The target is YfdX, a protein from Enterobacteriaceae; the sequence used may cover only one domain of it. Its binding site combines a face formed by helices with neighbouring strands and loops, and offers both hydrophobic and charged side chains. The binder was a 78-residue minibinder. All structures and outcomes here are model predictions, and none has been checked by experiment.

Target sequence: MLQVAVQGANAMRDIQFARLALFHGQPDSAKKLTDDAAALLAADDASWAKFVKTDAKAKMIADRYVIINASIALSEDYVATPEKESAIQSANEKLAKGDQKGAIDTLRLAGIGVIENQYLMPLNQTRKAVAQAQELLKAGKYYEANLVLKGAEEGIVVDSEMLVAGN

Starting binder: SRKEILRKIIEAVKNYDEDPENEEELLEVLEEIKDDDELLDIFFDLYYGVQNGKSLERFARQILSKDGYYLKFFFITS

In the starting model, binder helix 2 lay against target F17, L20 and F23. Helix 3 reached from target R13 across Y119 to V158, while helix 4 and the tail lay near target I72 to E76. Substitutions were always made in the binder, each variant being built on and compared with the parent, the best design up to that point.

## Variant 1: D45L

With D45L, computed binding went up. The aspartate, in helix 3, had hydrogen-bonded to target S71 and Y119. Leucine gave up those side-chain bonds but packed against target N69, S71 and Y119, and the backbone hydrogen bond to Y119 survived. Burying a carboxylate is costly, so a nonpolar side chain probably suited this spot better. D45L was carried forward.

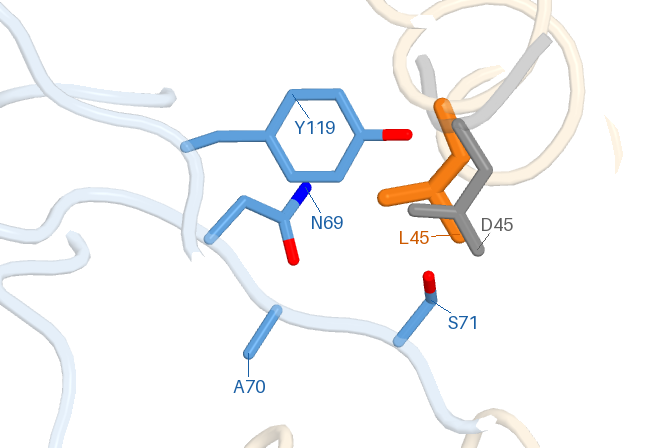
D45L beside target N69, S71 and Y119, with the old side chain in gray, the new one in orange and target residues in blue. Here and below, any dashes link polar atoms that lie close in one sampled model; a bond that most other predictions lack is treated as absent in the text.

## Variant 2: F75I

F75I scored level with the parent. This tail phenylalanine had rested on target I72, whereas isoleucine only grazed target M1 and L2. In this pose the aromatic contact apparently contributed little. F75 stayed.

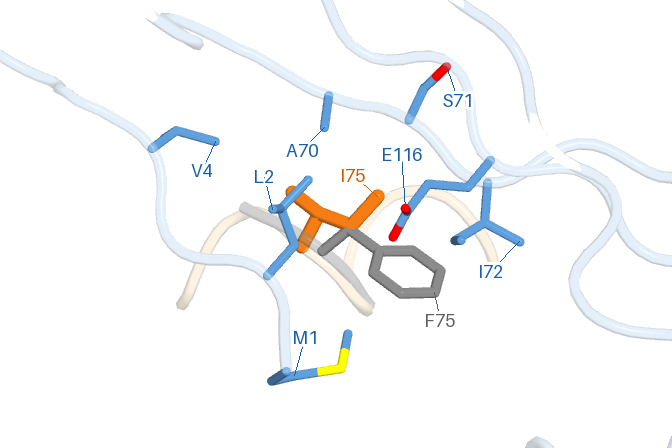
F75I with target M1, L2 and I72.

## Variant 3: Y47W

The modelled interaction got weaker with Y47W. The helix 3 tyrosine had only brushed target Q16 and E153, and tryptophan packed against Q16. Nearby, binder F44 left target A9 and I68 for Q16, and binder D41 traded its hydrogen bond to target N69 for a salt bridge with R13. The larger ring may have disturbed how the helix sat, and it was not kept.

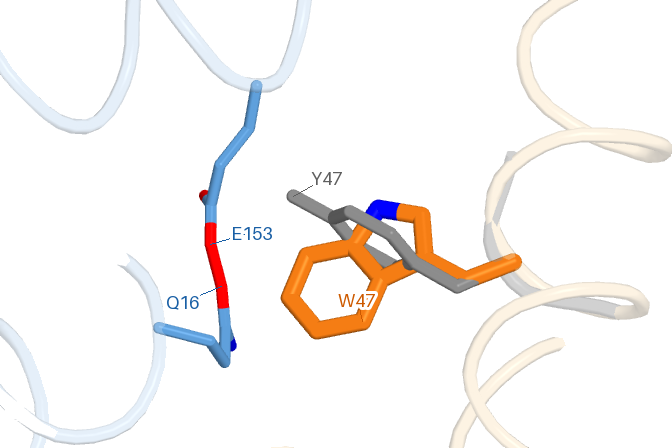
Y47W with target Q16 and E153.

## Variant 4: Y47W/N52E

Y47W/N52E produced a large predicted loss. Binder N52, in helix 3, had hydrogen-bonded to the backbone of target I156 and V158. Glutamate still packed on V157 and V158 and formed a salt bridge with target K59, but lost both backbone bonds. W47 hardly touched the target, and binder F44 and D41 lost the same contacts as in variant 3.

The drop exceeded that for Y47W alone, which suggests N52E added harm, at least alongside tryptophan. An amide can donate hydrogen bonds to backbone carbonyls, which a carboxylate cannot.

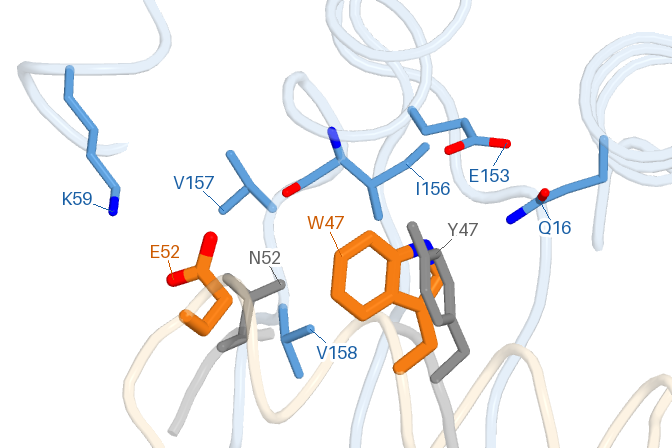
Y47W/N52E with target Q16, K59, E153 and I156 to V158.

## Variant 5: L27F/I76F

L27F/I76F left computed binding about where it was. In helix 2, phenylalanine kept the leucine's contacts with target L20 and F23 and also reached R19. In the tail, F76 packed on target Q100, where isoleucine had made no lasting contact. Binder F44, however, came away from target A9, I68 and N69, so gains and losses may have cancelled. The pair was not adopted.

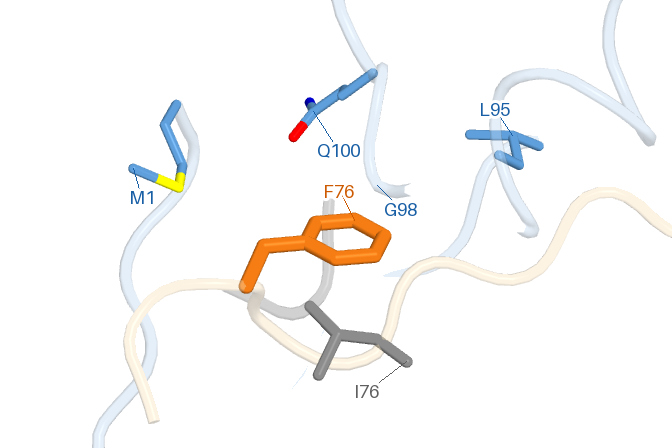
I76F near target L95 and Q100, with the old binder overlaid on the new pose.

## Variant 6: E31R

E31R made no appreciable difference to the modelled interaction. The helix 2 glutamate had only skimmed target L20 and H24, while arginine packed against L20. Tolerance of a charge reversal suggests that this position depended little on charge. The parent was retained.

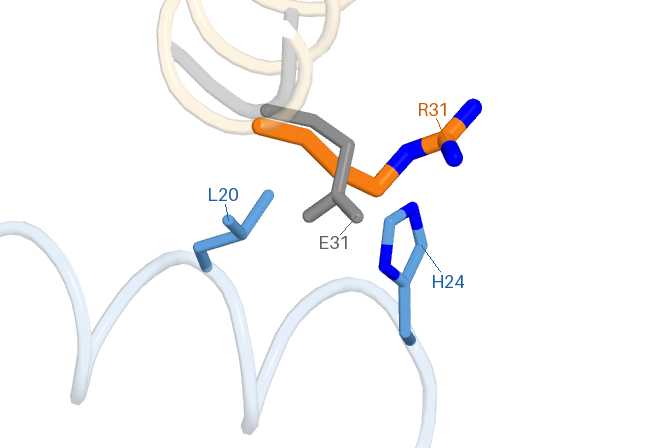
E31R with target L20 and H24.

## Variant 7: F43Y

F43Y scored far below the parent. The helix 3 phenylalanine had packed against target Q16, and with tyrosine the binder could not be placed reliably, so there were no new contacts to compare. One possibility is that the ring sat in a tight, nonpolar space with no room or partner for a hydroxyl.

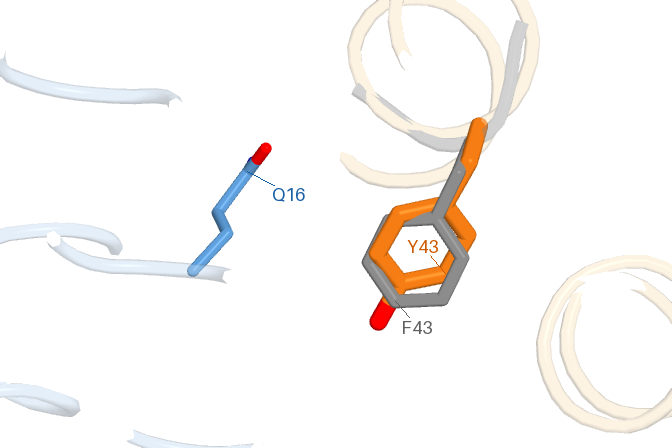
F43Y with target Q16.

## Variant 8: L40D/F43K

Computed binding fell sharply with L40D/F43K. In helix 3, L40 had packed on target R13 and F17, and F43 on Q16. The variant gave no trustworthy model of the complex. Putting charges in place of two hydrophobic side chains plausibly disrupted the interface or the binder's own fold, though the effects of the two substitutions could not be separated.

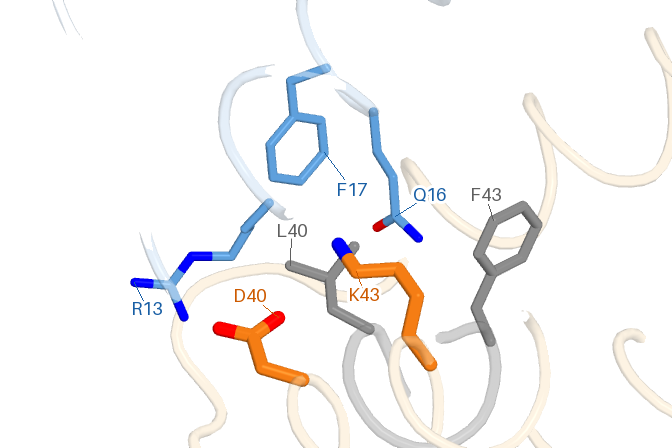
L40D/F43K with target R13, Q16 and F17.

## Variant 9: R58Y/S78D

R58Y/S78D brought neither a predicted gain nor a loss. In helix 4, arginine had packed on target E76 and hydrogen-bonded to the backbone of S75. Tyrosine lay along target A73 to E76 and bonded to the backbone of L74 and S75. At the binder's C-terminus, serine had scarcely met target M1 and Q3, and aspartate found no stable partner. The broader contact at position 58 yielded no net benefit in this pair, and the parent stood.

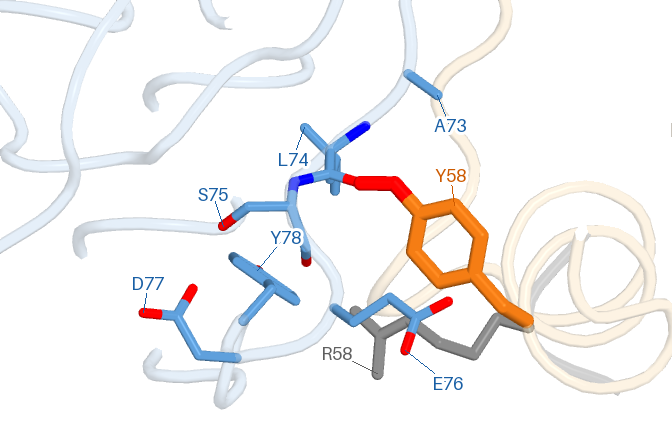
R58Y beside target A73, L74, S75 and E76.

## Variant 10: L27F/L71Y

The modelled interaction got stronger with L27F/L71Y. Binder F27 again added target R19 to the leucine's contacts with L20 and F23. In the tail, L71 had packed on target I72, but tyrosine made no persistent target contact. The pose shifted, and binder K72 formed a backbone-to-backbone hydrogen bond with target I72. Binder F75 now nestled among target I72, A73, L74, L95, L107 and V114, and binder E23 gained a salt bridge with target K150.

The rearranged tail is a plausible source of the gain, since L27F had brought none when paired with I76F. Neither substitution was tried alone, however, so the credit belongs to the pair. Both were carried forward.

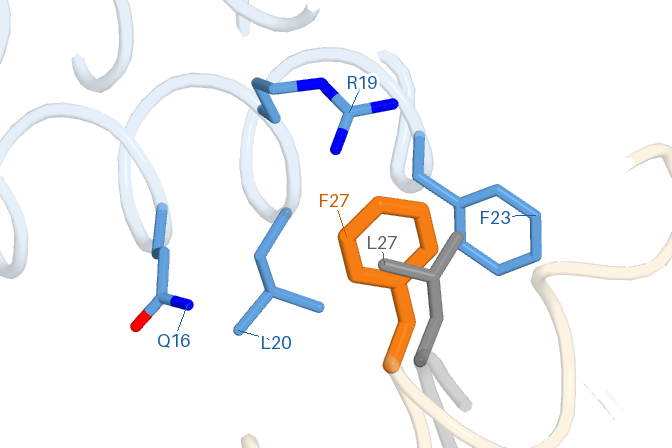
L27F with target R19, L20 and F23.

## Variant 11: Y16E/L45I

Y16E/L45I scored about the same as the new parent. In helix 1, Y16 had hydrogen-bonded to target K150, which glutamate hardly reached despite its opposite charge. Isoleucine at 45 kept the leucine's packing on target N69 and Y119 and its backbone bond to Y119, and also touched S71. Either aliphatic side chain seemed to serve there. Neither substitution was kept.

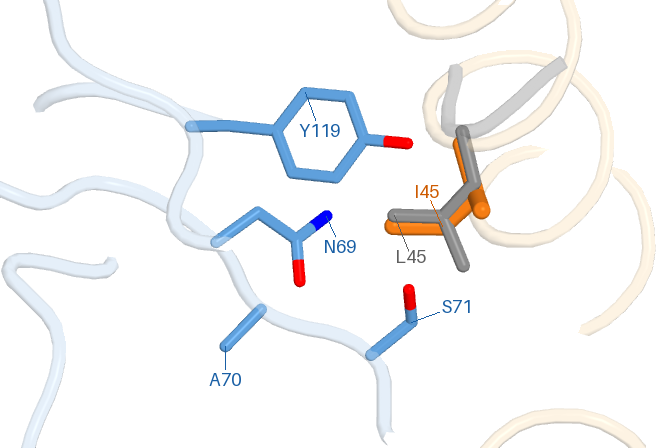
L45I with target N69, S71 and Y119.

## Variant 12: L40M/I76V

With L40M/I76V, computed binding held steady. Methionine packed on target R13 and F17 just as leucine had, and in the tail valine, like isoleucine, only brushed target L74. Both substitutions preserved hydrophobic character and contacts, which probably explains the flat result. The parent was unchanged.

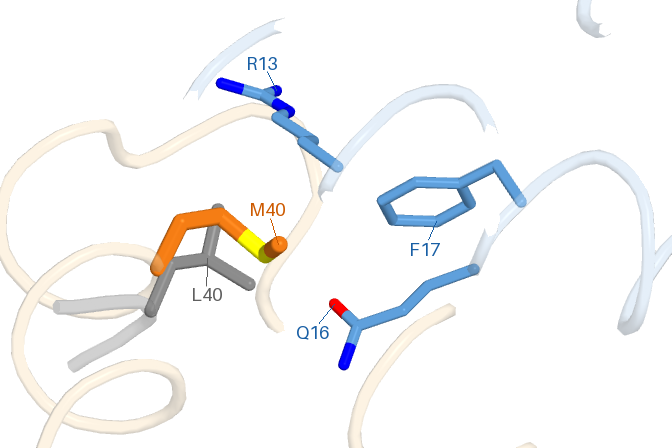
L40M with target R13 and F17.

## Variant 13: F75Y/S78L

F75Y/S78L left the modelled interaction essentially unchanged. Binder F75 had filled the hydrophobic patch around target I72, L95 and L107 and made a backbone hydrogen bond to N92, whereas tyrosine only packed on N92. At the C-terminus, serine had grazed target E85, and leucine packed on target Y78. The contacts do not readily explain why leaving the patch cost so little, although the new leucine may have compensated. The pair was set aside.

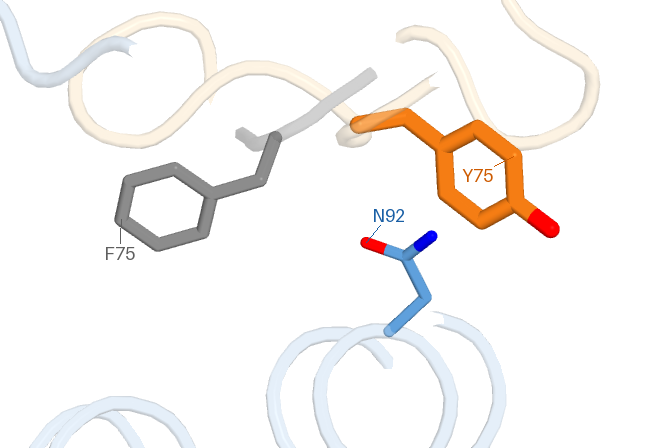
F75Y near target N92, with the old binder overlaid on the new pose.

## Variant 14: F27I/K72R

No clear change in computed binding followed F27I/K72R. Isoleucine held on to target L20 and F23 but lost R19. In the tail, arginine packed on target S71, without the lysine's hydrogen bond to N69 or its backbone pairing with I72. Binder E23 also lost its salt bridge with target K150. These contacts, several of them gained in variant 10, thus seemed dispensable here. The parent remained in place.

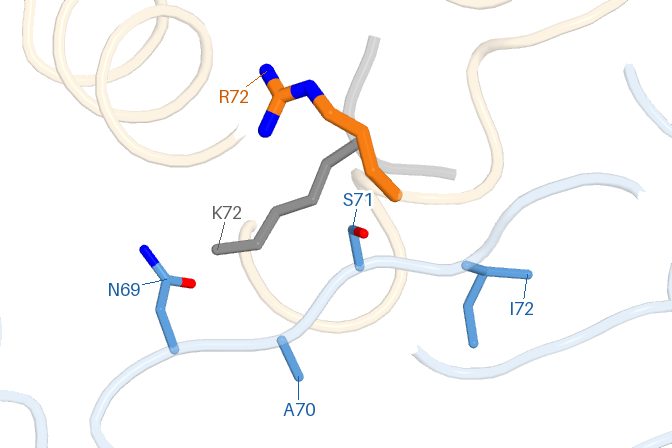
K72R with target N69, S71 and I72.

## Variant 15: Y48I

Y48I scored on a par with the parent. Isoleucine kept the helix 3 tyrosine's packing on target Y119, E153 and I156 but could not hydrogen-bond to E153. Binder Y47 bonded to E153 instead, while binder Q51 lost its bonds to the target backbone. Packing may have mattered more than the hydroxyl at this position. Y48 was retained.

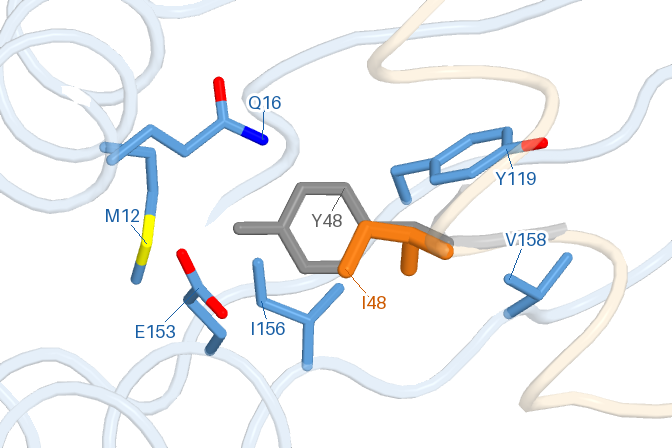
Y48I with target Y119, E153 and I156.

## Variant 16: K72R

On its own, K72R had no notable effect on computed binding. Arginine preserved the lysine's hydrogen bond to target N69 and the backbone pairing with I72, and added packing on S71 and a bond to the A70 backbone. The two long, basic side chains appeared interchangeable, and lysine stayed.

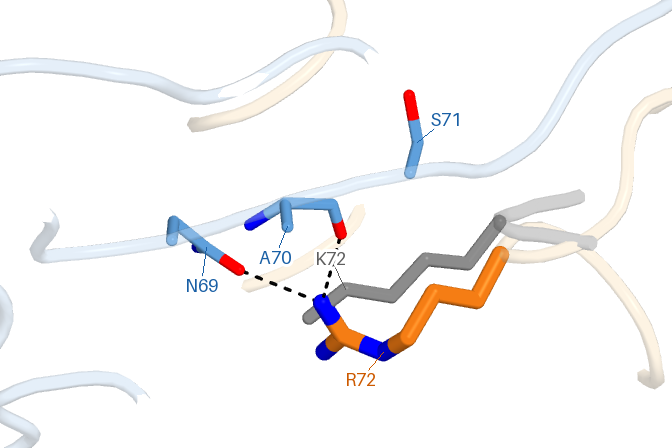
K72R with target N69, A70 and S71.

## The resulting design

The best design was variant 10, carrying L27F/D45L/L71Y. Its computed binding was far above that of the starting binder, and its interface was predicted with confidence.

Final binder: SRKEILRKIIEAVKNYDEDPENEEELFEVLEEIKDDDELLDIFFLLYYGVQNGKSLERFARQILSKDGYYYKFFFITS

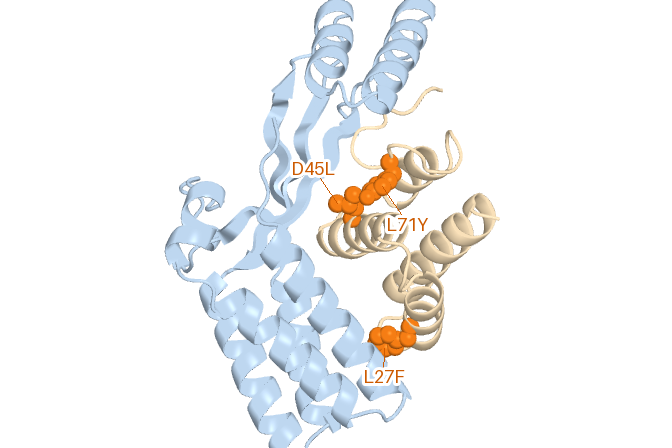
The final complex, with the target in pale blue, the binder in pale orange and the side chains that differ from the start as orange spheres.

## What the target wants

The predictions favor a binder anchored by hydrophobic side chains on helix 3. That means leucine or isoleucine rather than aspartate at 45, against target N69 and Y119; leucine or methionine at 40, against R13 and F17; and phenylalanine at 43, beside Q16. Binder F44 also packed in this region but was never substituted. Position 48 accepted tyrosine or isoleucine, and at 52 the models favor an asparagine bonded to the backbone of target I156 and V158.

On helix 2, a hydrophobic residue at 27 covered target L20 and F23, with F27/Y71 the favored pairing. The tail tolerated several substitutions, and extra contacts at 31, 58 or 76 brought no predicted gain in the variants tried. The predictions argue against tyrosine at 43, charges at 40 and 43 together, and tryptophan at 47, especially alongside glutamate at 52.